Designing a helical minibinder against the RelE toxin

A lone phenylalanine stood out on the mostly helical surface that this binder covered, with aliphatic side chains beside it and polar residues around the edges. The target was the bacterial addiction module toxin RelE, and the binder was a 67-residue minibinder with two helices. None of these binders was made or assayed, so all structures and binding effects are computed.

Target sequence: MKVIVRAKAKDDIDDLFAWIAKDNSTVAIKMVVNVHAHINRLETDGLAHMGHAGTVAGTLELVVYPYIIVYKVYERREIVIISVVHGARNR

Starting binder: MSEEEREEELRRLDRWFRSLMRLLARLMRWALRLKDPKKRREAERTVPEVAEEVTAEYREAVRRARQ

The two are predicted to dock like this:
């Protein structure tokens, strides 16, 4: 299984880094590494569906507190990382 | 675990490790552009520390896959 990170998701990761780095660059680096590690774990057989059903039909959400990785599993070949959002975004 | 499954796991671990090292290099370059000198020095200290941690995790995972 292959993971593809869309441009929006790449931008989201850059944005979360920049936001956290305003306060603490150590925390920012560690958070980005943690998000990346969770995305990579999705390549492991049997773990592609470890996220819960997303708010958008057909998507899955994997929580890396306080962020949420929004992704979709396409049959047999691909996982597409759509976005990375903050879980409290509605405020 | 079959030999084929073991080899696939080792290749996956290698891809993961290389991808993460490239990410850390990119984060270092980005962090060195920060205007605050304290945050720049923090990043210069942190990236090598995280790289060492990731390397240790990678080596342990490789040892386990080879068992």
């Amino acid at each position: 299984m292959k993971v593809i990170v869309r441009a929006k998701a790449k931008d989201d990761i850059d944005d979360l880094f920049a936001w956290i780095a305003k306060d603490n660059s150590t925390v920012a680096i560690k958070m980005v590494v943690n998000v990346h590690a969770h995305i990579n774990r999705l390549e492991t057989d049997g773990l592609a569906h470890m996220g819960h059903a997303g708010t958008v039909a057909g998507t899955l959400e994997l929580v890396v507190y306080p962020y949420i990785i929004v992704y979709k599993v396409y049959e047999r070949r691909e996982i597409v990382i759509i976005s990375v959002v903050h879980g409290a975004r509605n405020r | 675990m079959s030999e084929e499954e073991r080899e696939e796991e080792l290749r996956r671990l290698d891809r993961w490790f290389r991808s993460l090292m490239r990410l850390l290099a990119r984060l270092m370059r980005w962090a060195l552009r920060l205007k605050d000198p304290k945050k720049r020095r923090e990043a210069e200290r942190t990236v090598p520390e995280v790289a060492e941690e990731v390397t240790a995790e990678y080596r342990e995972a490789v040892r386990r896959a080879r068992q």

Every substitution was in the binder, and each step was built on and compared with the current lead, meaning the best design up to that point.

1. Leucine 23 went to phenylalanine and valine 50 to isoleucine. The leucine had rested against target Val32 and His36, and the valine against target Lys30 and Val33. Relative to the current lead, the pair greatly weakened the predicted association. No reliable bound arrangement emerged. Extra bulk may have crowded the target helix, though neither substitution could be blamed individually.

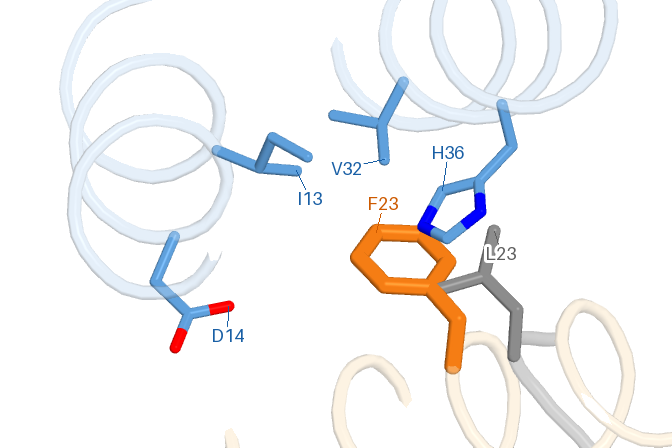
Leucine 23 to phenylalanine, with the old side chain in gray, the new one in orange, and target Ile13, Asp14, Val32 and His36 in blue. Dashes in these pictures mark polar contacts in a single prediction; the text counts only contacts that most of the models share.

2. Arginine 15 went to lysine and glutamate 42 to histidine. The arginine had formed a salt bridge with target Glu43, while the glutamate only grazed target Asn24, Ser25 and Thr26. In this variant, the modelled interaction was much weakened. The binder could not be placed with confidence, so contacts offered no explanation, and keeping a positive charge at position 15 had not protected the pair.

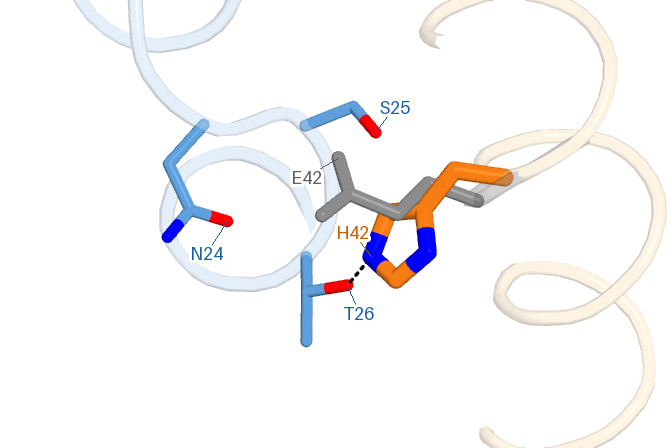
Glutamate 42 to histidine, near target Asn24, Ser25 and Thr26.

3. Leucine 24, which leaned on target Val33, went to methionine, and alanine 43, which brushed target Ser25 and Ile29, went to glutamine. Together they made predicted binding weaker. Gln43 settled against target Ser25, but Met24 hardly reached target Val33. Among other shifts, binder Val50 also left that valine, and binder Lys39 lost its backbone hydrogen bond to the serine. These losses probably outweighed the new contacts.

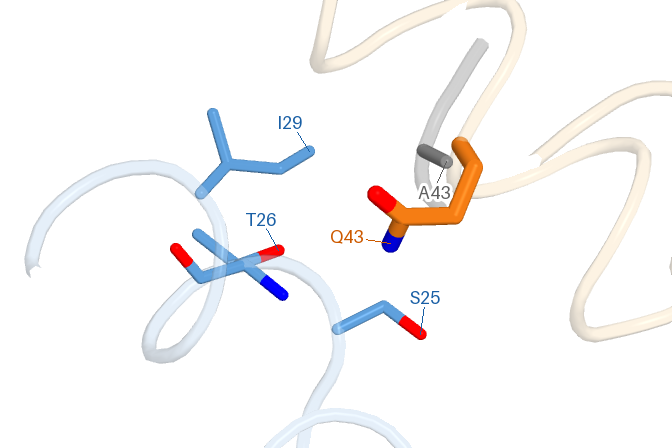
Alanine 43 to glutamine, with target Ser25, Thr26 and Ile29.

4. Arginine 15 and lysine 39 both went to tyrosine. The arginine had paired with target Glu43. The lysine had touched target Asp23 and hydrogen-bonded to the backbone of target Lys22, with a further backbone hydrogen bond to target Ser25. The computed affinity, set against the current lead, came out far behind. There was no trustworthy complex to inspect, but trading two flexible, charged side chains for rings plausibly disrupted polar contacts at both ends of the site.

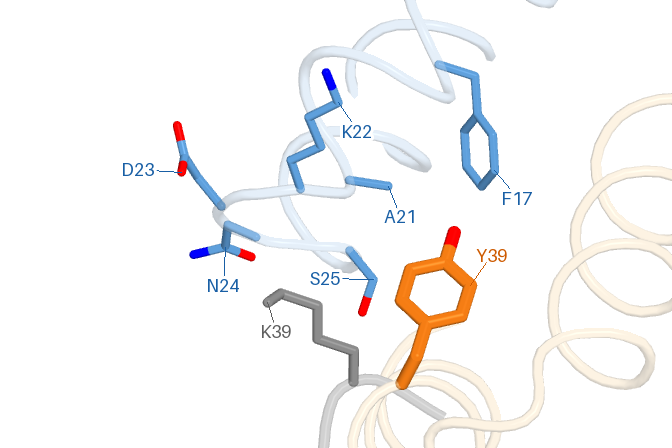
Lysine 39 to tyrosine, overlaid on the earlier design's pose, with target Phe17 and Ala21 through Ser25.

5. Serine 19, a hydrogen-bond partner of target His36, went to aspartate. Predicted affinity afterward turned out about the same, and the substitution was not kept. Asp19 made no lasting contact with the target, which suggested that the serine's hydrogen bond had contributed little.

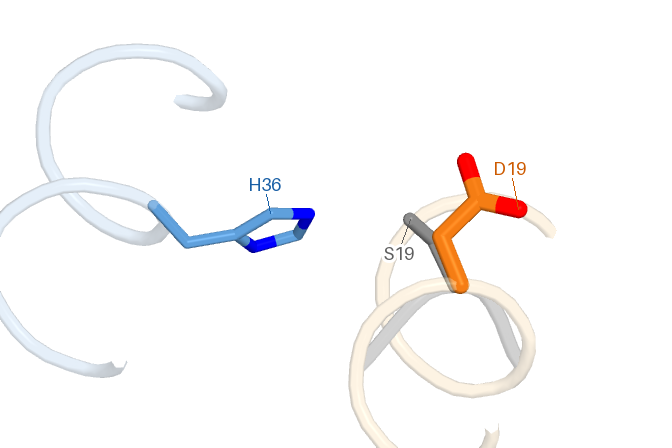
Serine 19 to aspartate, beside target His36.

6. Alanine 43, in light contact with target Ser25 and Ile29, went to valine. This did not appreciably alter the predicted association, so the current lead stayed. Val43 touched the same residues just as lightly. Elsewhere, the changes included a new salt bridge from binder Arg26 to target Asp14 and loss of the backbone hydrogen bond from binder Lys39 to target Ser25, so gains and losses may have cancelled.

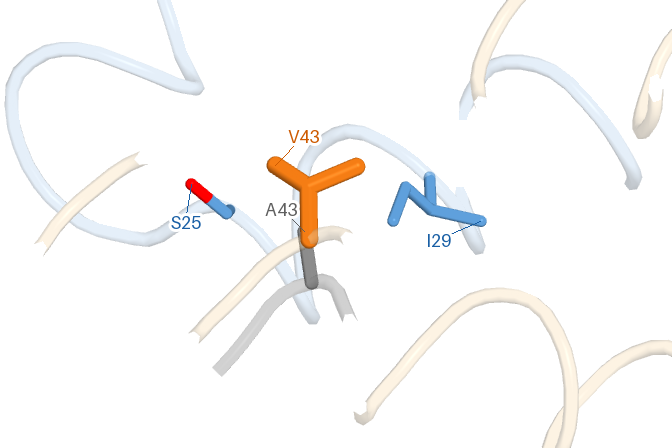
Alanine 43 to valine, with target Ser25 and Ile29.

7. Lysine 39, which engaged target Lys22, Asp23 and Ser25, went to threonine. In the threonine variant, the computed interaction was severely weakened. No convincing binding mode was found. A short, beta-branched side chain probably could not reach the backbone where the target turned from one helix into the next.

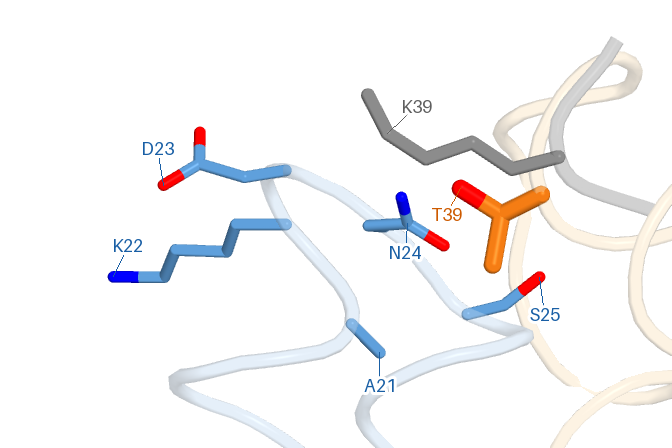
Lysine 39 to threonine, facing target Ala21 through Ser25.

8. Serine 19 went to methionine and alanine 43 to leucine. The serine had hydrogen-bonded to target His36, and the alanine had skimmed target Ser25 and Ile29. The pair made predicted binding much weaker, and the binder's placement became uncertain. Since aspartate and valine had been tolerated at these respective positions, the larger size of one or both newcomers was a likelier cause than the missing serine hydroxyl.

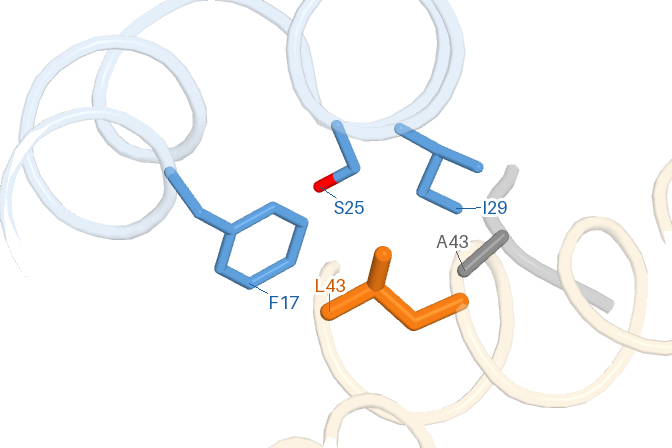
Alanine 43 to leucine, near target Phe17, Ser25 and Ile29.

9. Leucine 27, nestled among target Phe17, Ile29 and Val32, went to proline. The variant's predicted affinity fell far behind that of the current lead. No dependable complex resulted. Proline lacks the backbone NH that a helix needs, so it likely distorted the binder's first helix while also removing a central hydrophobic contact.

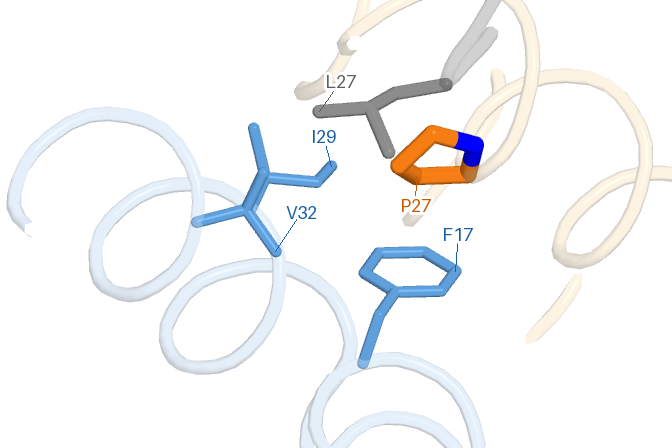
Leucine 27 to proline, with target Phe17, Ile29 and Val32.

10. Lysine 39 went to glutamine, replacing the residue that met target Lys22, Asp23 and Ser25. Computed affinity turned out much higher, and this design became the current lead. Gln39 hydrogen-bonded to the backbone of target Asp23 and Ser25, made further hydrogen bonds with that serine, and lay against target Asn24. Binder Arg26 gained a salt bridge to target Asp14, binder Leu34 reached target Ala21, and binder Ala43 added a backbone hydrogen bond to target Ser25, although binder Val50 lost target Val33. A glutamine amide can both donate and accept hydrogen bonds, which probably suited this turn better than lysine's donor-only tip, and it reaches farther than threonine.

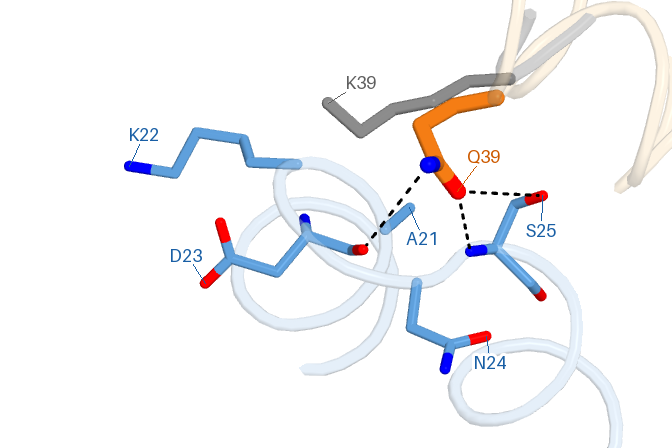
Lysine 39 to glutamine, alongside target Ala21 through Ser25.

11. Leucine 27 went to phenylalanine and leucine 34 to glutamine. The first had sat among target Phe17, Ile29 and Val32, and the second, in the binder's loop, had covered target Ala21. Relative to the current lead, these sharply weakened the modelled association. Phe27 kept the same partners, but Gln34 held no stable contact, and binder Gln39 shifted from target Asp23 and Asn24 toward Ala21. Either the larger ring or the lost loop contact could have disturbed the fit at the turn.

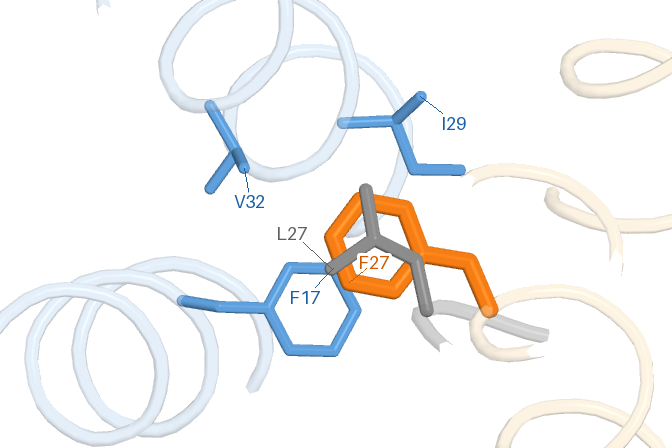
Leucine 27 to phenylalanine, among target Phe17, Ile29 and Val32.

12. Leucine 23, lying against target Val32 and His36, went to lysine. In this variant, the predicted interaction was greatly weakened. Lys23 kept the histidine but lost the valine, and binder Arg26 and Trp30 both let go of target Asp14. The likely problem was the cost of putting a charge into a hydrophobic part of the interface.

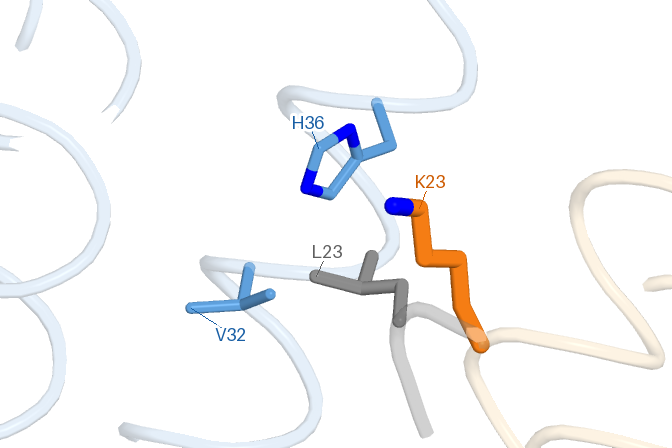
Leucine 23 to lysine, next to target Val32 and His36.

13. Arginine 26, salt-bridged to target Asp14, went to histidine, and alanine 31, just within reach of target Phe17, went to tryptophan. The two made computed binding far weaker. No well-defined bound position remained. Losing the charge pair and forcing a large ring beside the target's phenylalanine were both plausible causes, and this step could not separate them.

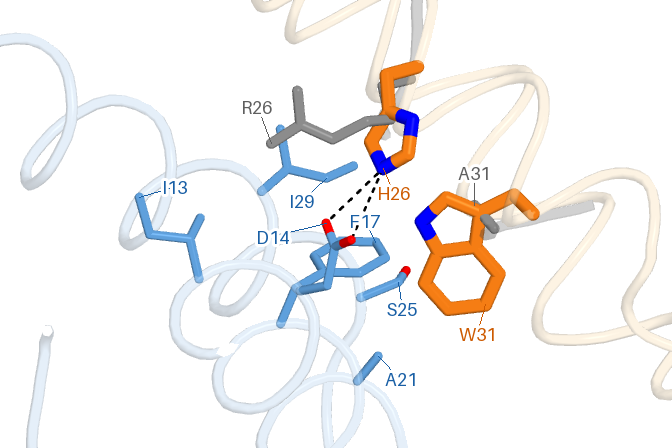
Alanine 31 to tryptophan and arginine 26 to histidine, with target residues including Asp14, Phe17 and Ala21.

14. Glutamate 42, at the fringe of target Ser25 and Thr26, went to histidine, this time alone. Its predicted affinity came out behind the current lead's. His42 remained just as peripheral, and distant binder Arg12 lost a contact with target Glu43. The local contacts did not explain the result.

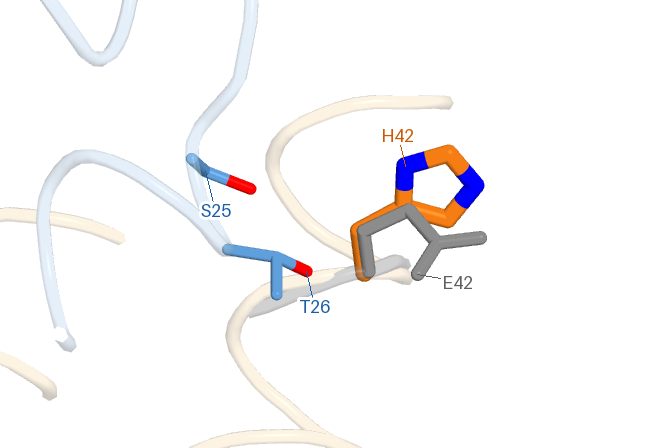
Glutamate 42 to histidine, beside target Ser25 and Thr26.

15. Arginine 26, the salt-bridge partner of target Asp14, went to glutamine. Modelled affinity following the substitution turned out lower. Gln26 found no consistent partner, and binder Gln39 lost its hold on target Asp23 and Asn24, though binder Trp30 picked up target Ile13. Arginine's length and positive charge were apparently useful opposite the aspartate.

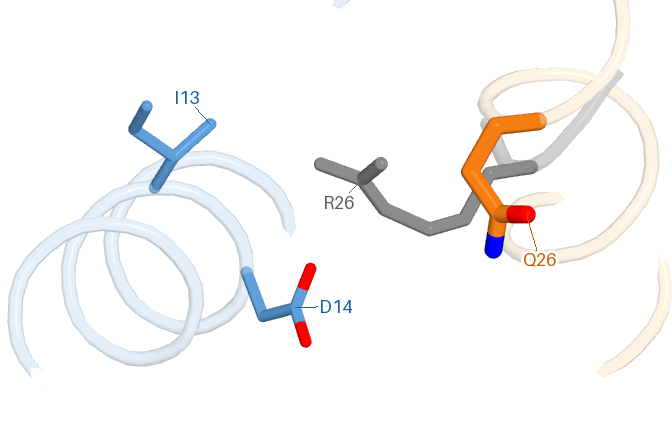
Arginine 26 to glutamine, with target Ile13 and Asp14.

16. Glutamine 39, which hydrogen-bonded to target Asp23 and Ser25 and touched Asn24 between them, went to leucine. Relative to the current lead, this drastically weakened the predicted association. The binder no longer adopted a credible docked position. Leucine is similar in size but its side chain cannot hydrogen-bond, which pointed to the amide as the important feature.

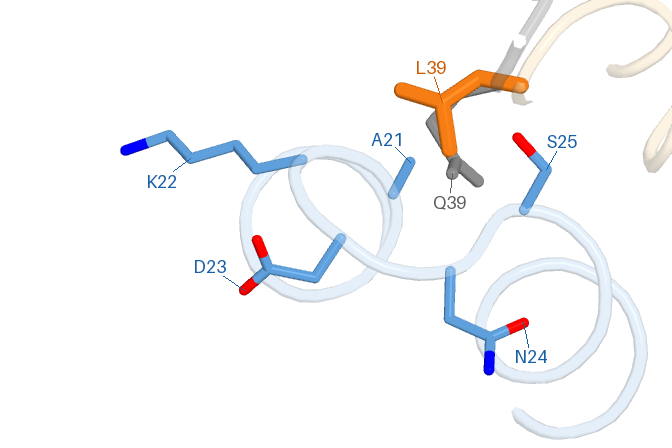
Glutamine 39 to leucine, opposite target Ala21 through Ser25.

17. Alanine 31 went to methionine and valine 47 to tyrosine. The alanine had scarcely met target Phe17, while the valine had pressed against target Ile29. In this variant, the computed interaction was weakened. Met31 made real contact with the phenylalanine, but Tyr47 only grazed the isoleucine, and binder Leu27 lost it as binder Val50 moved in. Poorer packing around target Ile29 may have cost more than the methionine added.

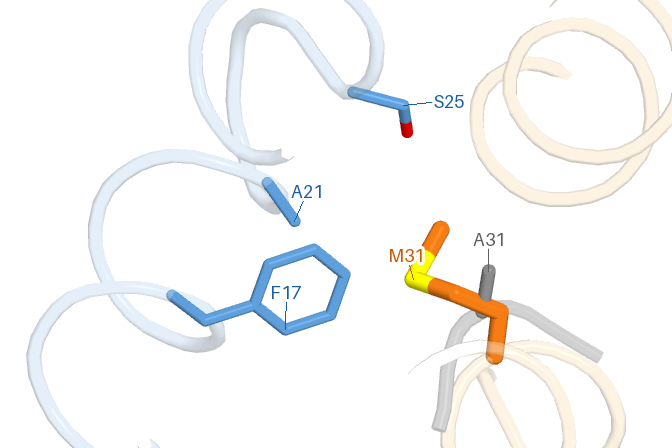
Alanine 31 to methionine, near target Phe17, Ala21 and Ser25.

18. Leucine 20 went to glutamine and lysine 35 to glutamate. The leucine had contacted target Val33 and His36, while the lysine, in the binder's loop, had no regular target partner. The pair made predicted binding stronger, and both were carried into the current lead. Gln20 hydrogen-bonded to target His36, binder Leu23 and Leu24 closed onto target Val33, and binder Arg12 gained a hydrogen bond to target Thr44. The glutamine seemed to supply a polar partner while its neighbours took over the packing. Glu35 still had no persistent contact, but an effect of the charge reversal could not be excluded.

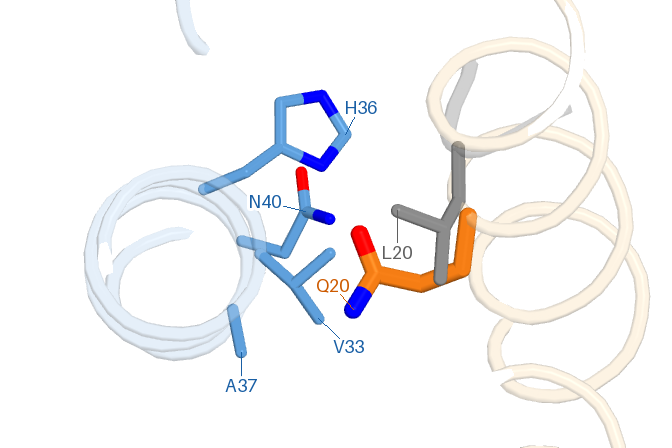
Leucine 20 to glutamine, with target Val33, His36, Ala37 and Asn40.

19. Leucine 23, now touching target Val32, Val33 and His36, went to methionine. Set against the current lead, the variant's expected affinity came out behind. Met23 kept target Val32 and His36 but missed Val33, and binder Gln39 slipped off target Asn24. Taken with the lysine and phenylalanine variants, this suggested that leucine's compact, branched shape mattered as well as its hydrophobicity.

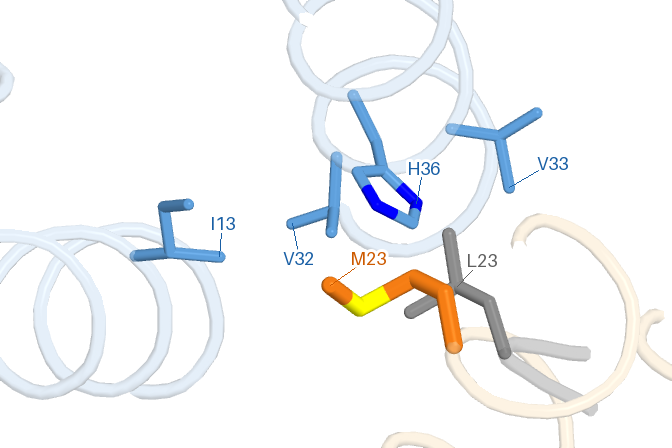
Leucine 23 to methionine, among target Ile13, Val32, Val33 and His36.

The best design overall came from step 18 and carried leucine 20 to glutamine, lysine 35 to glutamate and lysine 39 to glutamine. It was predicted to bind far better than the starting binder, with a confidently modelled interface.

Final binder: MSEEEREEELRRLDRWFRSQMRLLARLMRWALRLEDPKQRREAERTVPEVAEEVTAEYREAVRRARQ

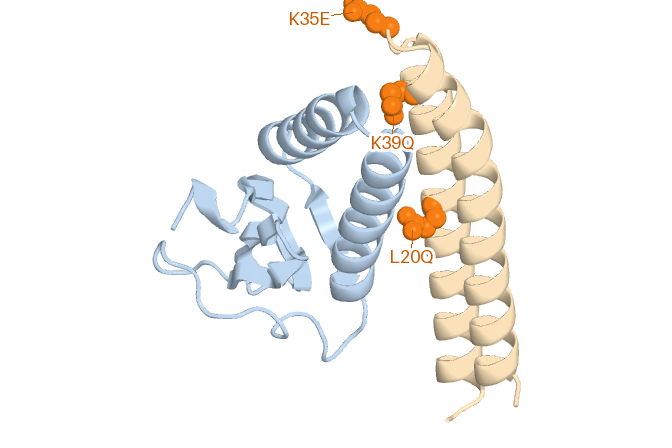
The whole final complex, with the target in pale blue, the binder in pale orange, and side chains that differ from the start as orange spheres.

For this face of RelE, the predictions favored a hydrophobic centre with well-matched polar contacts around it. Binder Leu23, Leu24, Leu27, Val47 and Val50 covered the strip formed by target Phe17, Ile29, Val32 and Val33. Binder Trp30 and Thr46 joined that packing and Trp16 lay against target Asn40, although those three were never varied. The clearest polar preference was glutamine at binder position 39, hydrogen-bonding to the target turn from Asp23 to Ser25. The predictions also favored arginine at 26 opposite target Asp14, and glutamine at 20 opposite target His36, the latter seen only together with glutamate at 35.

The binder substitutions they most clearly disfavored were threonine or leucine at 39, lysine or methionine at 23, proline at 27, glutamine at 26 and histidine at 42. Aspartate at 19 and valine at 43 were tolerated without predicted benefit. Every pair that put a larger aromatic side chain against the hydrophobic strip also lost ground, so modest aliphatic residues looked the safer choice at those positions.